Sequence edits to a minibinder against a Single Cache domain 2-containing protein

The target was a Single Cache domain 2-containing protein from Paracoccaceae.

Target sequence: MRAPHLTAFIVATAATVSPVAAPATDATAGDFGTRAEAVTLAEALMDRIDREGLQAGIDAVFDRAGPYAATRLGVNLFAGPVLIADNREPEMVAAPFDRTPDMTGEPAWPRIVEALGKGTDAELTWYHYDTQAPYDYRCVVRGASSIDALVMICR

Starting binder: MKELKEAIEDLMKGEDYDRDLVKAMDKVIMIKMQLEANGPSEEVLEEAEEALELMEKVREKIKKEAPEFLSIFDRNIEAVKELKEKIEEALE

Here is the predicted structure of the unmutated complex.
């Protein structure tokens, strides 16, 4: 970038030399979508659960005409530590995440709860939805205020 | 809903149910691990059959003690059956 009257070389040389050391932009995007997309979908799902109840949230996740069928993100709904809806891996439904390890060998639930409390992303290592190779998911976590439900959306 | 959450909580108080469920889900995870590492095999197919047997045992407890969870658990069973069928097809 060249600033026409401002000796743009300062900006351009700084951009070509210094910022190159920050190639890891994966914190905001993943193979399946962006954090912003995950936040939008998580908050919409929470709003539906708060207005219409937990069953409506489950139905929305599995609705083949709805937004959770259209996204590539992993959309997960929990009642306590038990997975009760999963748009990408329905075979994992019923898993008690407080006792079911991810690929790190440790249960993921404590990390999910910590992320909720800190307002940060949960980090899970699991099979990539397309390639089945190990992949580091970053997951937005939100709690539904009325019923102890937890939404987790992974990119 | 409150009724579904309460049913799950009541079921989780029964440690025998929780133990059998954890074993079943451990087998599902092992199947996914083995498929990634080694591809389909008769050993992986046998694990899928064993997982389904445990799930049917757990299903009988859910039907009796927490029927509100049954439709969710049946969705899980169907997904594992589909996984088993894919393993069978790949071995042929």
């Amino acid at each position: 970038m060249r600033a026409p009257h401002l000796t743009a070389f300062i900006v351009a040389t700084a951009a070509t030399v210094s910022p190159v050391a920050a190639p890891a932009t994966d914190a905001t995007a993943g193979d399946f979508g962006t954090r912003a997309e995950a936040v939008t979908l998580a908050e919409a799902l929470m709003d539906r659960i708060d207005r219409e109840g937990l069953q409506a949230g489950i139905d929305a996740v599995f609705d083949r005409a709805g937004p959770y069928a259209a996204t590539r993100l992993g959309v997960n709904l929990f009642a306590g530590p038990v997975l009760i809806a999963d748009n990408r891996e329905p075979e994992m439904v019923a898993a008690p995440f407080d006792r079911t390890p991810d690929m790190t060998g440790e249960p993921a639930w404590p990390r999910i709860v910590e992320a909720l409390g800190k307002g940060t992303d949960a980090e899970l290592t699991w099979y990539h939805y397309d390639t089945q190779a190990p992949y580091d998911y970053r997951c937005v976590v939100r709690g539904a205020s009325s019923i102890d439900a937890l939404v987790m959306i992974c990119r | 809903m409150k009724e579904l959450k309460e049913a799950i909580e009541d079921l989780m108080k029964g440690e025998d149910y929780d133990r059998d469920l954890v074993k079943a889900m451990d087998k599902v995870i092992m199947i996914k691990m083995q498929l990634e590492a080694n591809g389909p095999s008769e050993e992986v197919l046998e694990e899928a059959e064993e997982a389904l047997e445990l799930m049917e045992k757990v299903r009988e407890k859910i039907k009796k003690e927490a029927p509100e969870f049954l439709s969710i658990f049946d969705r899980n069973i169907e997904a594992v059956k589909e996984l088993k069928e894919k393993i069978e097809e790949a071995l042929e």

All structures and binding outcomes were computed, and none were measured.

1. The first trial made M25F and E36I in helix 2 of the starting binder, the initial parent. M25 had rested on target M92 and A95, and E36 on target Y127. When these edits were introduced, the predicted verdict was improvement, and the variant became the parent. F25 spanned target M92 through A95, while I36 touched target Q132 and H5, with a backbone hydrogen bond to the latter. The broader nonpolar face of phenylalanine plausibly suited this stretch, although neither edit was tested alone.

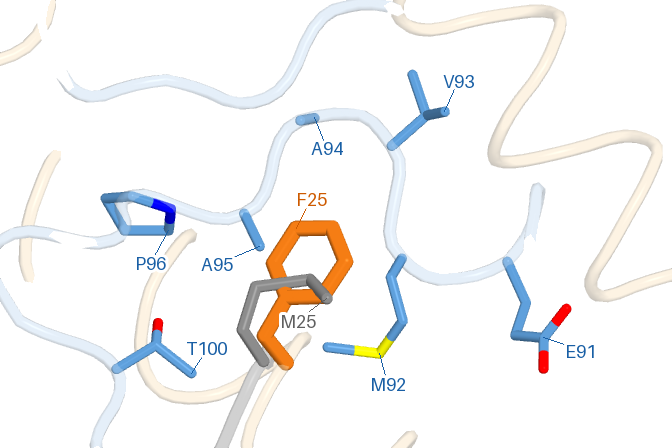
M25F beside target E91–P96 and T100, with the old side chain gray, the new one orange and target residues blue. The close-ups each come from a single predicted structure, whose polar contacts are dashed; the text goes by what most predictions agree on, which may be fewer bonds.

2. F73Y and V80A altered helix 4, where F73 had contacted target A94 and V80 had grazed target E91. With both applied, predicted binding was sharply reduced, and the parent was kept. Y73 still met A94, but A80 made no lasting contact, and the binder shifted, drawing its F25 away from A94. The added hydroxyl may have been awkward at a nonpolar contact, or alanine too short.

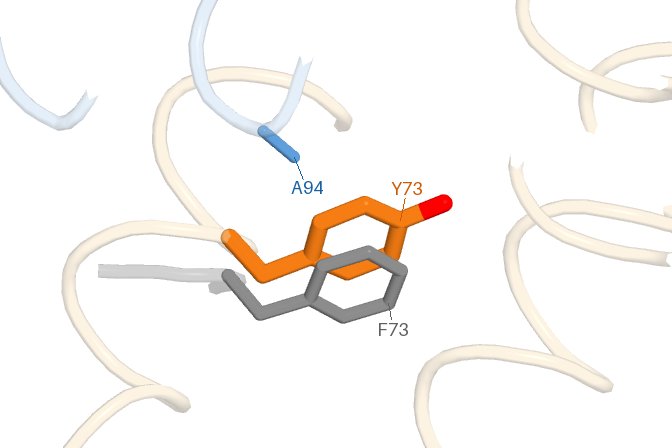
F73Y with target A94.

3. R75H and A79G also lay in helix 4, where R75 had leaned on target F62, and A79 on target P90 and E91. The pair proved to strengthen predicted binding and was carried forward. H75 kept the F62 contact, and G79 only brushed its neighbours. The binder settled differently, gaining contacts from K32 to target Y127 and from V80 to target E91 while losing some others. Smaller residues may have let the helix sit more comfortably.

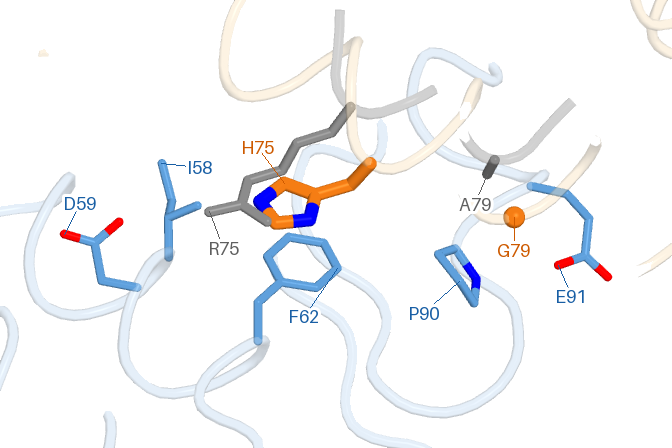
R75H and A79G with target I58, D59, F62, P90 and E91.

4. This trial combined I29Y, I36V, F69V and E82Y. In the parent, I29 touched target W126, I36 touched target Y127 and Q132, F69 touched target A94, and E82 formed a salt bridge with target R64. The edits greatly weakened predicted affinity and were discarded. Y29 added contact with target T100 and a hydrogen bond to the backbone of target P101, and V36 kept the same partners. However, V69, Y82 and the binder's unchanged F73 had no stable target contact. Losing the salt bridge and the aromatic packing on A94 may have outweighed the gains.

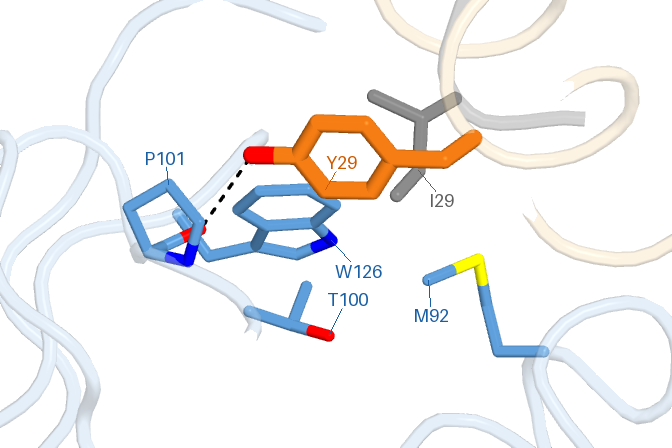
I29Y with target M92, T100, P101 and W126, the old binder superposed on the new pose.

5. I29V and H75M replaced the binder residues lying against target W126 and F62, respectively. Their effect relative to the parent was a large fall in predicted binding, and neither was kept. V29 and M75 touched the same aromatic residues as before, so the contacts did not explain the result.

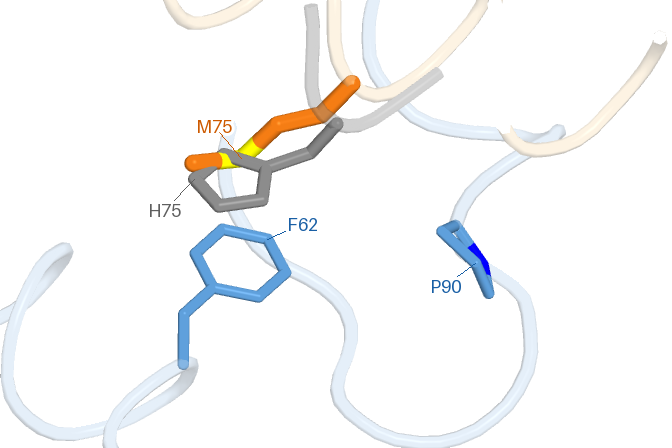
H75M with target F62 and P90.

6. M1H and I8T changed the binder's N-terminal region. M1 had made no persistent contact, while I8, in helix 1, lay on target V82. Once these were introduced, the computed verdict was impairment, and the parent stood. H1 reached target L54, and T8 remained on V82. Threonine placed a hydroxyl against a nonpolar strand residue, a plausible cost that could not be separated from M1H.

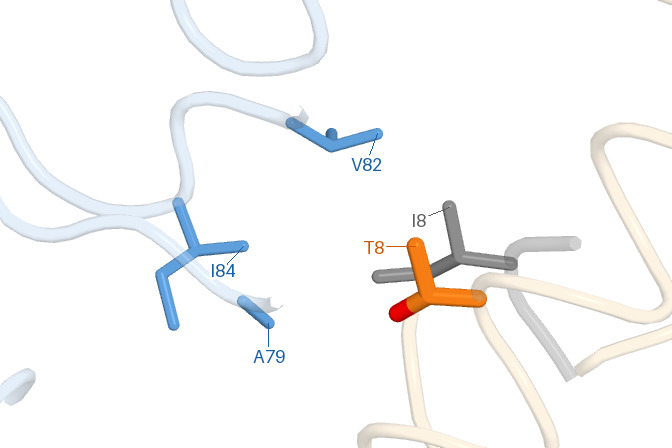
I8T with target A79, V82 and I84.

7. M12T, F73Y, N76S and E78D were made together. M12 had touched target V82, F73 had touched target A94, and E78 had no regular partner. N76 had lain against target E91 and V93 and hydrogen-bonded to their backbone. With these edits applied, binding was predicted to be reduced, so they were dropped. S76 preserved the hydrogen bonds, Y73 stayed on A94 and D78 remained free, but T12 lost V82. Reduced nonpolar cover of V82 was one possible cause, and the recurring F73Y another.

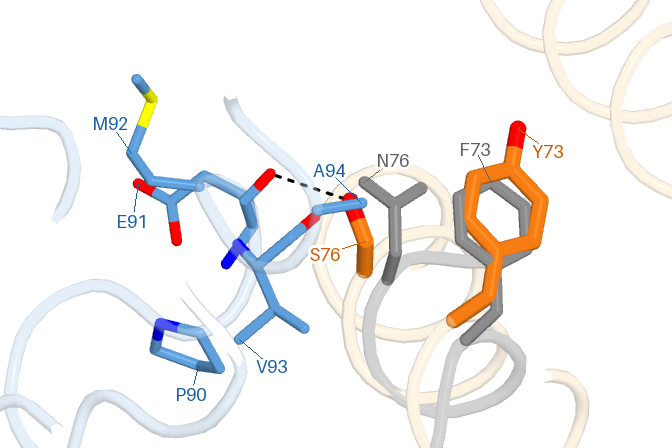
N76S and F73Y with target P90–A94, the old binder superposed on the new pose.

8. I36N and N76G replaced the isoleucine on target Y127 and Q132 and the asparagine bonded to the backbone of target E91 and V93. This pair turned out to improve predicted binding and gave the new parent. N36 touched Q132, and G76 merely skimmed target P90, E91 and V93, without the hydrogen bonds. In helix 2, binder V28 gained contact with E91, and binder I29 and K32 with target M92. Removing the side chain at 76 may have allowed a closer fit that repaid the lost bonds.

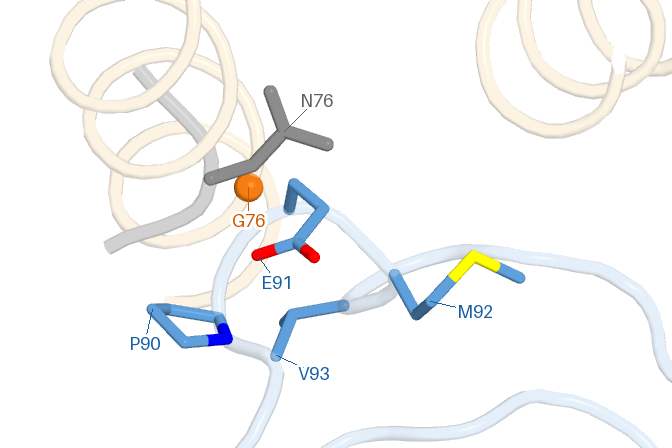
N76G with target P90, E91, M92 and V93.

9. I8V shortened the binder residue on target V82, and M33K replaced a methionine in light contact with target Y127. Predicted affinity was left about as it was, and the parent was retained. V8 still covered V82, and K33 lay along Y127. Unlike threonine, valine kept position 8 nonpolar, which may explain why it appeared tolerated.

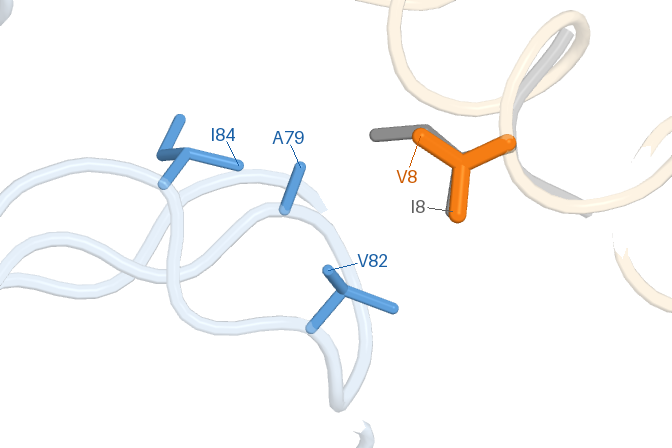
I8V with target A79, V82 and I84.

10. K32Q and F73D came next. K32 had formed salt bridges with target E89 and E91 and touched target M92 and Y127, while F73 lay on target A94. What this variant did to modelled binding was reduce it severely, and it was set aside. Q32 offered a hydrogen bond to E91 and kept Y127, but the salt bridges disappeared, and D73 scarcely reached A94. Removing a positive charge and adding a negative one near an acidic patch was probably unfavorable, as was losing the ring.

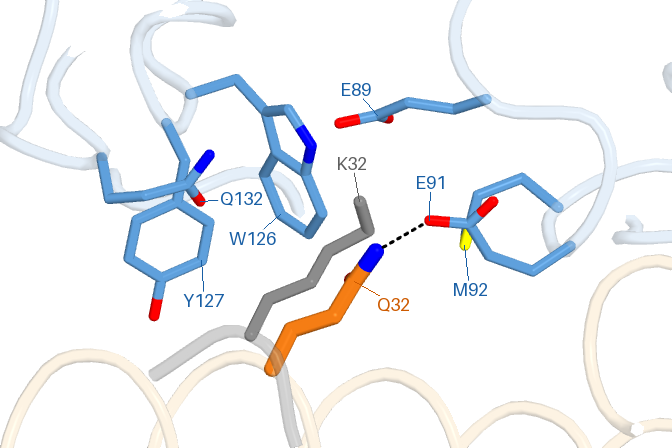
K32Q with target E89, E91, M92, W126, Y127 and Q132.

11. V28A and G76H altered the valine resting on target E91 and the glycine lightly touching target P90, E91 and V93. On their introduction, the predicted verdict was heavy impairment, and the parent remained. A28 hardly met E91. H76 restored hydrogen bonds to the backbone of E91 and V93, yet binder F25 and F73 both left target A94. The bulk of histidine may have disturbed the surrounding packing, although the smaller residue at 28 could also have contributed.

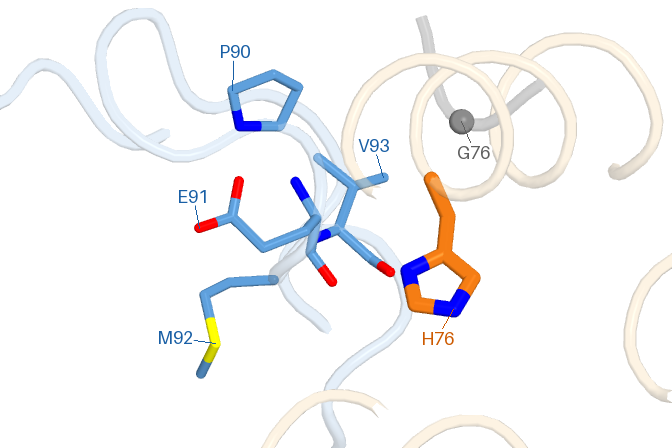
G76H with target P90, E91, M92 and V93.

12. I72E and H75E were made in helix 4, where I72 had covered target I58 and I84, and H75 had met target F62. With the glutamates in place, predicted binding was much reduced, and they were rejected. Both kept the former contacts, and E72 added a hydrogen bond to target Q55. That bond probably could not offset the cost of stripping water from carboxylates held against hydrophobic side chains.

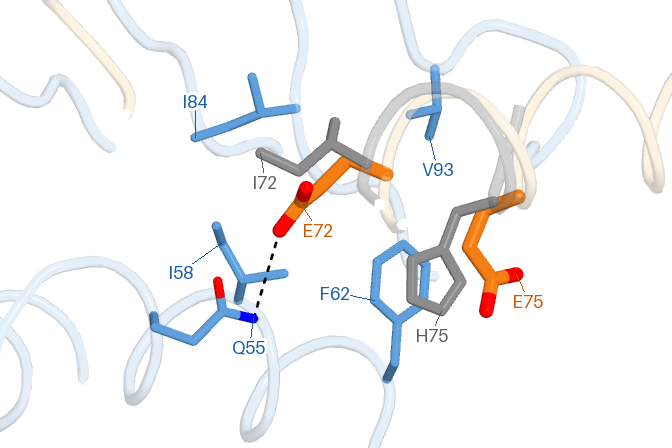
I72E and H75E with target Q55, I58, F62, I84 and V93.

13. This trial combined G14S, D18I, S71N and I72V. G14 and S71 had no consistent partners, D18 formed a salt bridge with target R99, and I72 lay on target I58 and I84. The combination was found to improve predicted binding and became the parent. S14 stayed free, I18 lay against R99, N71 grazed target Q55, and V72 kept both isoleucines. Binder K32 also gained target W126. Nonpolar contact with the arginine may have substituted for charge pairing, but no single edit could be credited.

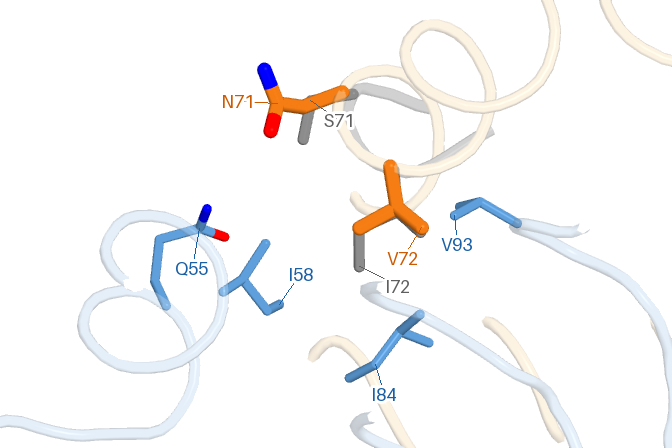
I72V and S71N with target Q55, I58, I84 and V93.

14. K5M replaced a helix 1 lysine salt-bridged to target D148, and N36Y replaced the asparagine on target Y127 and Q132. Together they left computed affinity essentially unchanged and were not adopted. M5 touched target A79 and D148 without the salt bridge, and Y36 extended its contacts to target A133 and P134, while binder V72 lost target I58. The gains and losses may have cancelled.

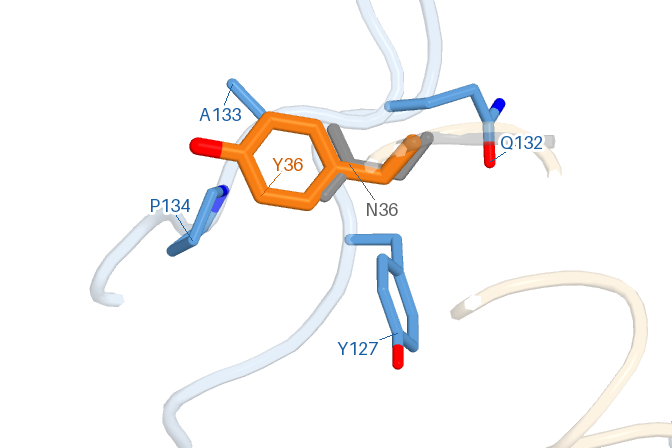
N36Y with target Y127, Q132, A133 and P134.

15. L4D, N36Q, N71H and E82A were introduced together. L4 had brushed target L54, I58 and I84, N36 had touched target Y127 and Q132, N71 had grazed target Q55, and E82 had paired with target R64. Relative to the parent, they lowered predicted binding and were not kept. Q36 held the same partners and H71 hydrogen-bonded to Q55, but D4 only skimmed L54 and A82 lost R64. The missing salt bridge and the new charge beside a hydrophobic patch were both plausible causes.

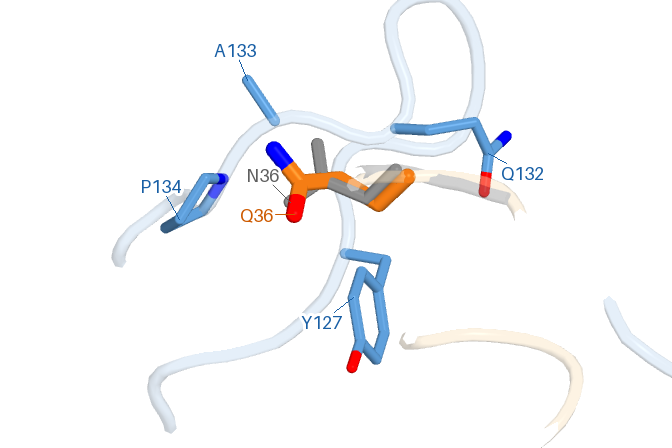
N36Q with target Y127, Q132, A133 and P134.

The best design came from trial 13 and carried G14S, D18I, M25F, E36N, S71N, I72V, R75H, N76G and A79G. It was predicted to bind far better than the starting binder, with a confidently modelled interface.

Final binder: MKELKEAIEDLMKSEDYIRDLVKAFDKVIMIKMQLNANGPSEEVLEEAEEALELMEKVREKIKKEAPEFLNVFDHGIEGVKELKEKIEEALE

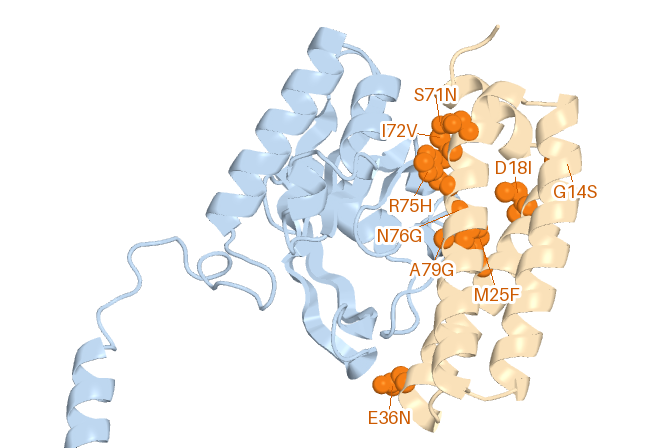
The whole final complex, with the target pale blue, the binder pale orange and side chains that differ from the start as orange spheres.

Because edits always came in groups, the preferences at single positions remained inferences. The predictions favored an interface centred on target E89–A95, with binder F25, F69 and F73 supplying aromatic packing around A94, V28 and V80 resting on E91, and a positive K32 pairing with E89 and E91. Glycines at binder positions 76 and 79 were favored where helix 4 passed target P90 and E91.

Around this centre, the predictions favored nonpolar binder residues at 8 and 12 for target V82, at 18 for target R99, at 29 for target W126 and at 72 for target I58 and I84. They also favored binder H75 against target F62 and an acidic residue at 82 for target R64, while position 36 accepted asparagine or tyrosine. They argued against acidic residues at binder positions 4, 72, 73 and 75, hydroxyl groups at 8, 12 and 73, bulk at 76, and trading nonpolar packing for additional hydrogen bonds.